Nanobody edits against a Bifidobacterium helix-turn-helix transcriptional regulator

A surface that mixes hydrophobic side chains, charged groups and exposed loop backbone poses a chemical problem: a binder must cover the nonpolar parts without leaving buried polar groups unpaired. The site examined here, on a helix-turn-helix transcriptional regulator from Bifidobacterium, was such a surface, and the binder was a nanobody. All structures and the effects of all edits were inferred by computation, not measured.

Target sequence: MSEPAMDDLRRLVVDLDRDLAGLRDVVGVRRSVALADGDCDVSVTAIGANLLRLRDPVCTQAQLAQMMRRDGYKWSASTVWAIETGQRNLRLDEAVRVVQHLGYGVDALFELISPVKAGGES

Starting nanobody: QVQLVESGGGLVRPGGSLRLSCAASGSVSNIYSMGWYRQAPGKQRELVARINRDGNIYYADSVKGRFTISRDNAKNAVYLQMNSLKPEDTAVYYCNANVYYRRAEFYWGQGTQVTVSS

Backbone model:
Amino acid sequence: MSEPAMDDLRRLVVDLDRDLAGLRDVVGVRRSVALADGDCDVSVTAIGANLLRLRDPVCTQAQLAQMMRRDGYKWSASTVWAIETGQRNLRLDEAVRVVQHLGYGVDALFELISPVKAGGES
Amino acid sequence: QVQLVESGGGLVRPGGSLRLSCAASGSVSNIYSMGWYRQAPGKQRELVARINRDGNIYYADSVKGRFTISRDNAKNAVYLQMNSLKPEDTAVYYCNANVYYRRAEFYWGQGTQVTVSS
């Protein structure tokens, strides 16, 4: 994917995040979307657990942080740990780069908001 | 289904070189990235190098500058040129392919032994 196409994708991701917030306001849905539907879970803790699930077979926390630093992010192994334990939000722009560094396309963003199951935890 | 076959492992003295090859077959159109992992006895499997469809490449710090990953898209193959080999590079090397079509899937080869010793 070319650099201009990546810039367009980044803008689309930011726009979707804004639109989703607006939709939650319209339908009266709070941050409890994960409580109302088993199809996705957008909580900080669920996203962190899904990142751990996707990262663990692929690379270490330090290796992922290194890949993110090559993109200009100020990440360390502890940054990844904080995200994975639900103590730090994963921004949408960060999530796009993360799934690409883990060896997937942007479609894998949906893996980050998958429902967390007892059998699926690391 | 994706099948991966590695070749090119062997025994080499420190400072020597080896070239690993991995060919993918089966449903190869959904492969986003291919790479190499290694596992030494008693240790966890670790990522050594990865090359994505868009050409983005990752190297572990321990091999950067000594190893080169490359890809032949026509053959659905990935290669690892390993130079300046050290005893610490001794491991079974596994080819990997990451696939995404509805969910993330990881495919592994059977592994090829690389031994670096005097």

Numbering is sequential along each chain and follows no antibody scheme. Residues belong to the binder unless assigned to the target. In the starting model, framework residue Y37 lay against target V58, and Y58 of CDR2 against target Q63 and M67. CDR1 and CDR3 met the loop around target Y104, with CDR3 continuing to the helix bearing target E111. Each round applied its edits to the running best, initially the starting nanobody.

Round 1 tested E105P+F106L on the target: a predicted impairment. In CDR3, F106 had rested on target P57, V58 and Y104, while E105 only grazed target Y104. The variant could not be placed with confidence, leaving its contacts unknown. Leucine may have fitted that hydrophobic patch less well, or proline may have distorted the binder's backbone.

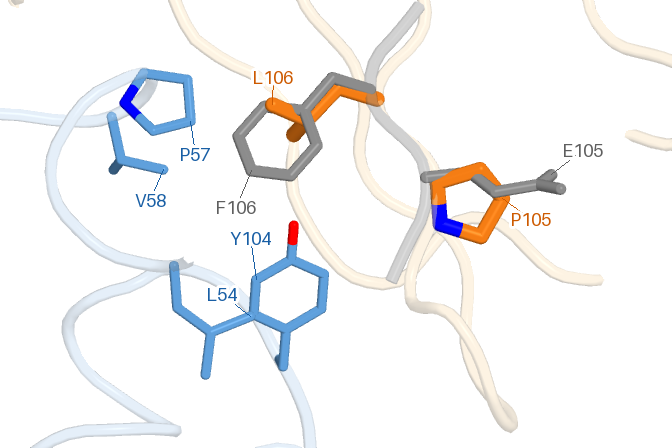
E105P+F106L laid onto the earlier pose, with old side chains in gray, new ones in orange and target L54, P57, V58 and Y104 in blue. The close-ups each come from a single predicted structure, whose polar contacts are dashed; the text goes by what most predictions agree on, which may be fewer bonds.

In round 2, Y58F+R102L+F106Y was predicted to leave complex formation about unaffected, and was not kept. Without its hydroxyl, residue 58 lost a hydrogen bond to target Q63 and lay against target Q66 and M67. Y106 added hydrogen bonds to target Y104 and the backbone of target L54, while CDR3 residue 102 remained peripheral. The new bonds may only have repaid the cost of taking a hydroxyl out of water.

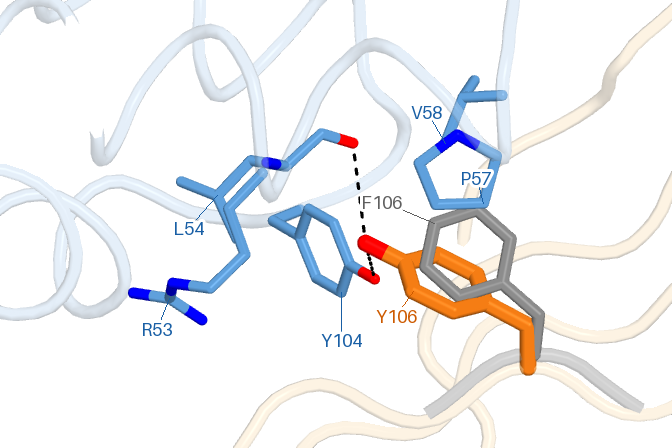
F106Y beside target L54, P57, V58 and Y104, with the old binder laid onto the new pose.

With R50T+Y100W in place in round 3, predicted binding fell. Y100 of CDR3 had contacted target Y104, D107, A108 and E111 and hydrogen-bonded to the backbone of target D107, whereas R50 of CDR2 had only brushed the surface. No reliable pose emerged. Tryptophan may have been too bulky, although losing the arginine could also have mattered.

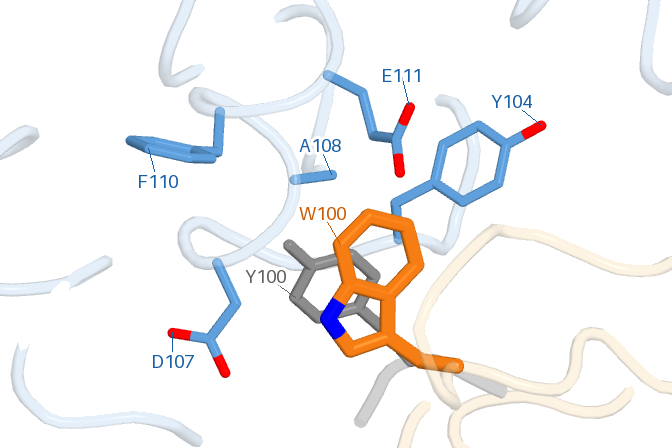
Y100W beside target Y104, D107, A108 and E111.

Round 4 assessed R50F+E105L, whose computed binding was weaker than that of the running best. Both original residues made only marginal contact, R50 near target V58, H101 and G103, and E105 near target Y104. The variant's placement was uncertain, and the contacts did not explain why exchanging these charges for hydrophobic groups was unfavorable.

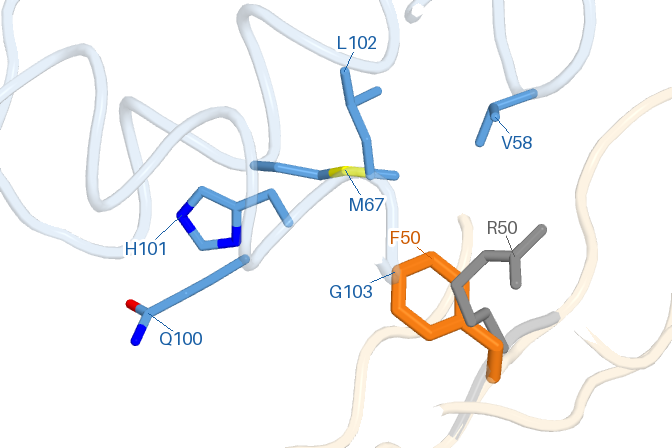
R50F beside target V58, M67, H101 and G103.

Round 5 tried Y32S+E105D on the target: a probable wash by prediction, so the starting design remained the running best. In CDR1, Y32 had spanned target G103, Y104 and G105, of which the smaller serine reached only Y104. D105 made no lasting contact. Elsewhere, Y100 withdrew from target Y104 while R50 settled against target L102, which may have offset the losses.

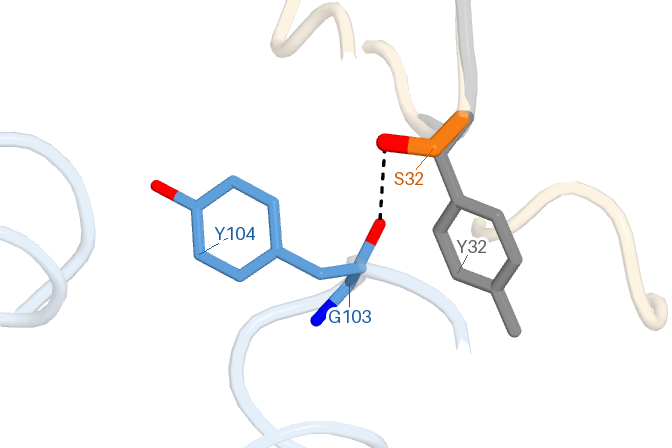
Y32S beside target G103 and Y104, with the old binder laid onto the new pose.

In round 6, V28T+Y58F was predicted to favor complex formation, and both edits were carried forward. Residue 28 of CDR1 had no persistent contact before or after. F58 again gave up the hydrogen bond to target Q63 and rested on target Q66 and M67, while Y100 lost its bond to the backbone of target D107. A plain aromatic ring plausibly suited the nonpolar methionine, but Y58F was not isolated and had brought no net gain with its round 2 partners.

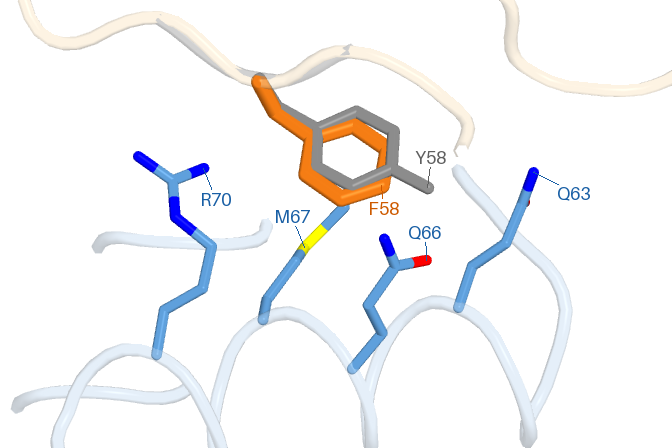
Y58F beside target Q63, Q66, M67 and R70, with the old binder laid onto the new pose.

With Y100V+R102F in place in round 7, modelled binding fell steeply. In the running best, Y100 lay along target D107, A108 and E111, and R102 formed a salt bridge with target D19. The variant had no dependable pose. Valine was probably too short to cover that helix, and phenylalanine could not sustain the salt bridge.

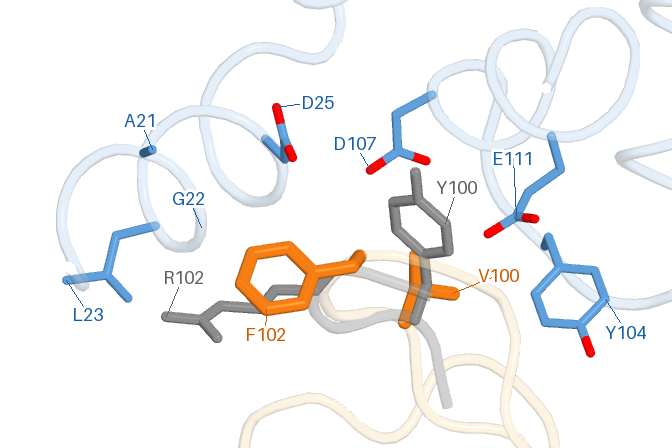
Y100V+R102F laid onto the earlier pose near target G22, D25, Y104, D107 and E111.

The variant in round 8 was F58Q+Y59F, and its expected binding was weaker than that of the running best. F58 had covered target Q66 and M67, while its neighbor Y59 only skimmed target Q66. The new contacts could not be established, but a flexible, polar glutamine would be a poor substitute for a flat ring against methionine.

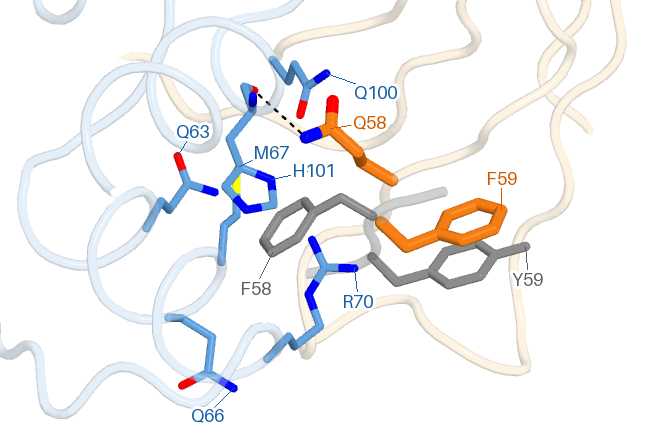
F58Q+Y59F beside target Q63, Q66, M67 and R70.

Round 9 tested N56G+F58L on the target: a computed impairment. N56 of CDR2 had made no stable contact, and the variant could not be positioned reliably. Leucine preserved the hydrophobic character of F58, so the surface at target Q66 and M67 may have required a ring's shape as well. Alternatively, glycine may have loosened CDR2.

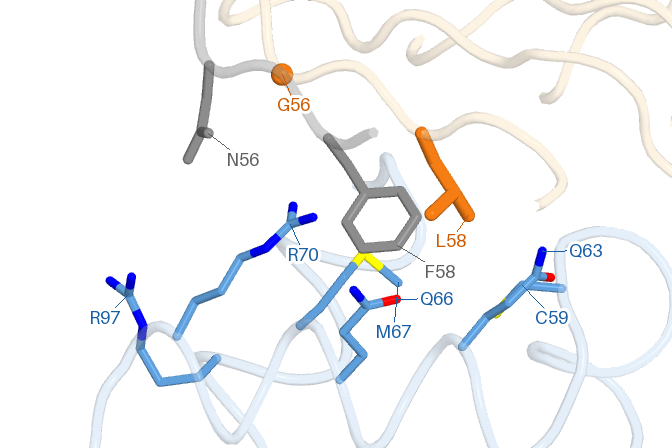
N56G+F58L beside target Q63, Q66, M67, R70 and R97.

In round 10, S33A+R102G likely favored complex formation according to the model, and this variant became the running best. A33 of CDR1 still lay against target G103, without the serine's hydrogen bond to that backbone, and N98 of CDR3 gained contact with the same glycine. G102 forfeited the salt bridge to target D19, but R103 no longer sat near the like charge of target R53. Closer packing and reduced repulsion may have outweighed the lost polar bonds.

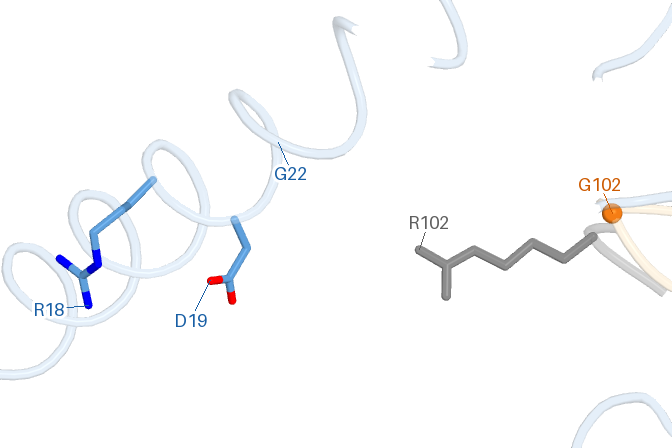
R102G beside target R18, D19 and G22.

With Y32F+N52S in place in round 11, predicted binding declined. F32 retained the tyrosine's contacts with target Y104 and G105. In CDR2, the shorter S52 lost the asparagine's hydrogen bond to the backbone of target Q100 and made no steady contact in its place, while F58 separated from target R70. Either the weakened CDR2 contact or the missing hydroxyl at position 32 could have been responsible.

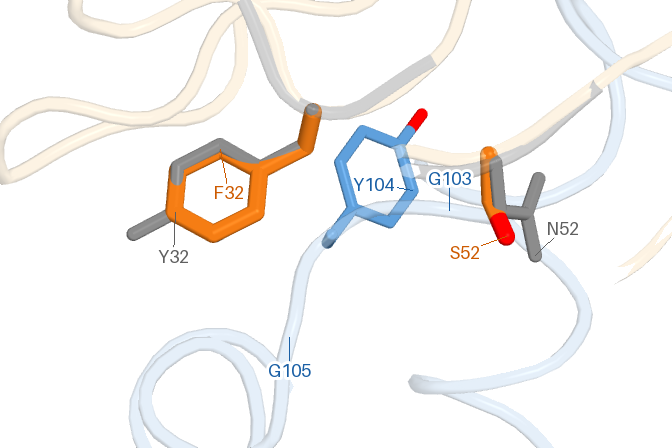
Y32F+N52S near target G103, Y104 and G105, with the old binder laid onto the new pose.

Round 12 assessed F58L+G102N+A104F, whose modelled binding was far weaker than that of the running best. A104 of CDR3 had nestled against target Y104 and E111, its backbone hydrogen-bonded to the latter, which G102 only grazed. No trustworthy pose was found. Phenylalanine may have been too large for the alanine's place, compounding the removal of the F58 ring from the helix around target M67.

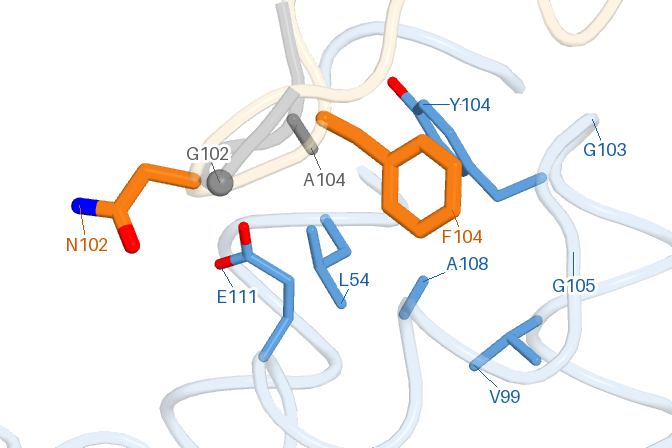
G102N+A104F laid onto the earlier pose near target Y104, A108 and E111.

Round 13 tried A33S+F58Y+E105D on the target: a predicted impairment. S33 recovered its hydrogen bond to the backbone of target G103, but N98 lost its packing there. Y58 hydrogen-bonded to target Q66 but no longer packed against target Q63, and D105 lacked the backbone bond that E105 had by then formed with target Y104. The restored hydroxyls may have gained polar bonds at the expense of close fit.

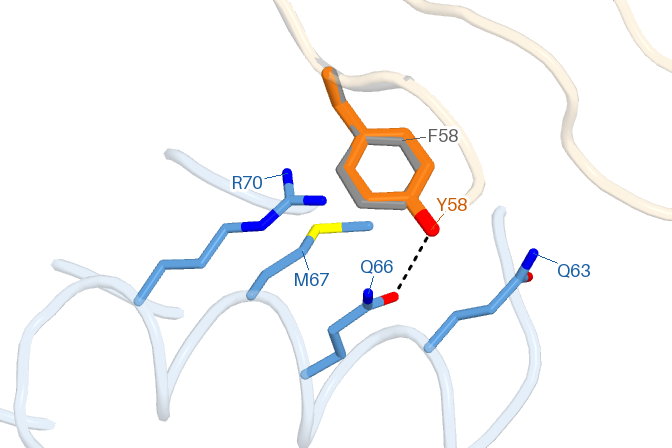
F58Y beside target Q63, Q66, M67 and R70, with the old binder laid onto the new pose.

In round 14, N98F+V99W+R103Y was predicted to strongly disfavor complex formation. N98 had hydrogen-bonded to the backbone of target L102 while lying against target G103 and Y104, whereas V99 and R103 made only glancing contacts. The variant's pose was unresolved. Phenylalanine could not supply the amide's bond, and the added aromatic bulk probably crowded CDR3 against the target loop.

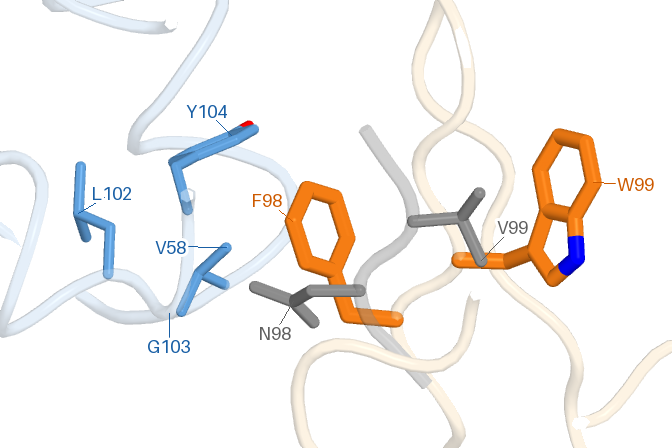
N98F+V99W beside target V58, L102, G103 and Y104.

With R103F+A104N+F106H in place in round 15, computed binding dropped sharply, and no convincing pose remained. R103 had been peripheral, but A104 had fitted closely against target Y104 and E111, and F106 had covered target P57 and V58. As in round 12, enlarging residue 104 may have disrupted its backbone bond, while histidine offered a more polar ring to a nonpolar patch.

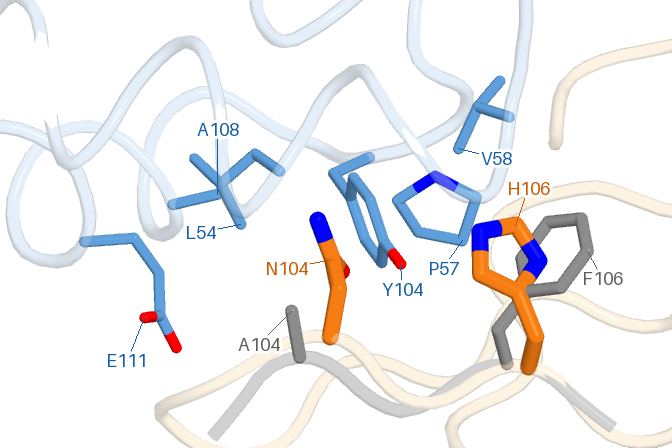
A104N+F106H laid onto the earlier pose near target P57, V58, Y104 and E111.

The variant in round 16 was R103G+E105R+F106I, and its predicted binding was stronger than that of the running best, which it replaced. Residue 103 still only brushed target E111, R105 lost the backbone bond to target Y104, and I106 held target P57 but not target V58. These contacts did not explain the gain. Isoleucine did keep position 106 hydrophobic, and glycine may have allowed CDR3 a less strained turn.

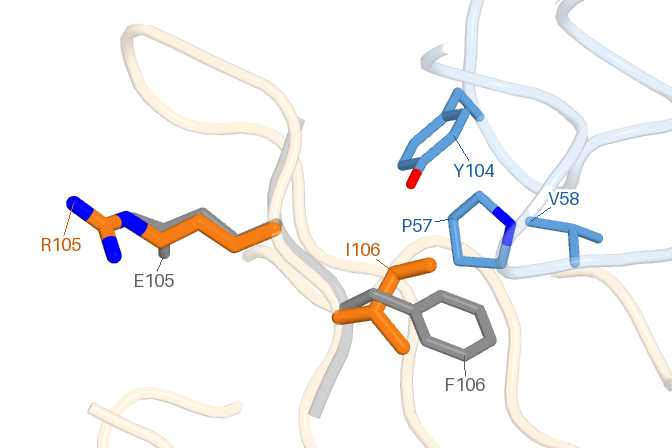
E105R+F106I beside target P57, V58 and Y104, with the old binder laid onto the new pose.

Round 17 tested F58Y+G103D on the target: a modelled impairment. F58 had packed against target Q63, Q66 and M67, whereas Y58 hydrogen-bonded to both glutamines and packed only against the methionine. As in round 13, hydrogen bonds seemed a poor exchange for packing here. D103 also brought a negative charge near target E111, although that contact was slight.

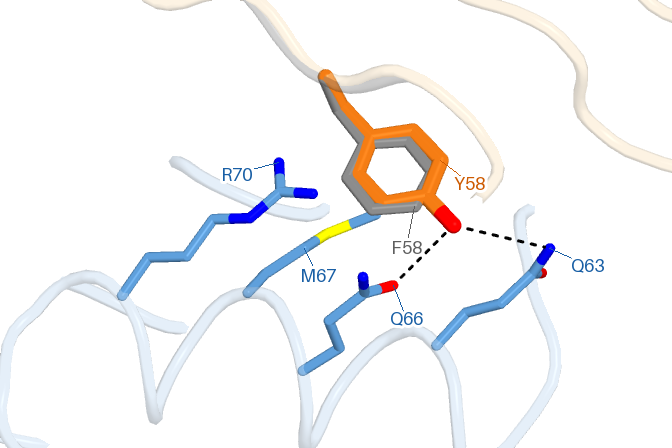
F58Y near target Q63, Q66, M67 and R70, with the old binder laid onto the new pose.

In round 18, N52I+V99A was predicted to favor complex formation, and the edits were kept. I52 lost the bond to the backbone of target Q100 and only skimmed target Q100 and H101, while A99 remained marginal. Bonds present in the running best from R50 and Y100 to the backbones of target H101 and D107, respectively, also disappeared. However, Y32 gained a hydrogen bond to target Q100 and packing against target Q100 and G103. The edits may have acted indirectly by letting Y32 settle closer, using a hydroxyl that the round 11 variant lacked.

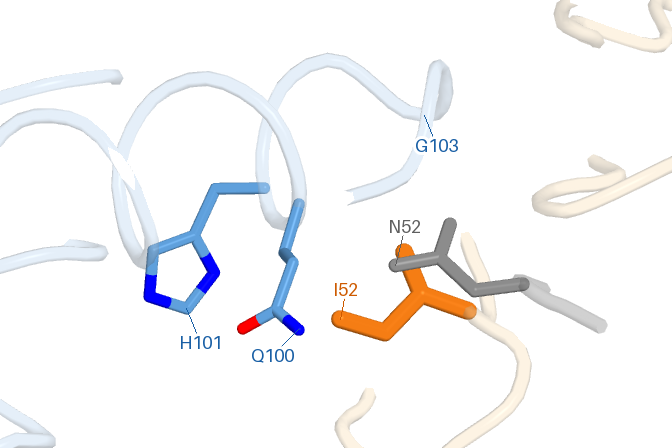
N52I beside target Q100, H101 and G103.

The round 18 design was the best overall, carrying V28T+S33A+N52I+Y58F+V99A+R102G+R103G+E105R+F106I. Its predicted binding was far better than that of the starting nanobody, although confidence in its modelled interface was only moderate.

Final nanobody: QVQLVESGGGLVRPGGSLRLSCAASGSTSNIYAMGWYRQAPGKQRELVARIIRDGNIFYADSVKGRFTISRDNAKNAVYLQMNSLKPEDTAVYYCNANAYYGGARIYWGQGTQVTVSS

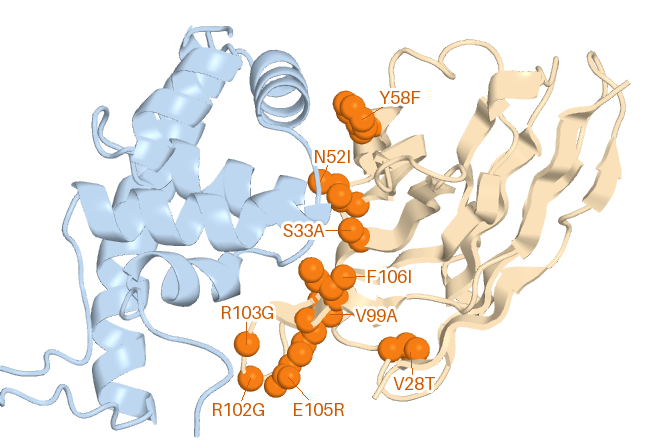
The whole final complex, with the target in pale blue, the binder in pale orange and side chains that differ from the start as orange spheres.

Because edits always came in groups, preferences at single positions remained inferences. The predictions favored a close fit around the loop at target G103 and Y104, provided by tyrosine at binder position 32, a small alanine at 33 and an asparagine at 98 bonded to the backbone of target L102. Along the helix from target D107 to E111, they favored tyrosine at binder position 100 and alanine at 104. Phenylalanine was preferred at binder position 58, against target M67, and a largely nonpolar side chain such as isoleucine at 106, against target P57. The final interface also included contacts from residues never edited: Y37 on target V58, a salt bridge from D54 to target R97, and a backbone bond from I57 to target R70.

The predictions disfavored variants that enlarged binder residues 98, 99 or 104, replaced R50 or Y100, exchanged F58 for leucine, glutamine or tyrosine, or carried proline at 105 or leucine or histidine at 106. They accepted glycine at the peripheral binder positions 102 and 103, and generally favored preserving close packing over adding hydrogen bonds.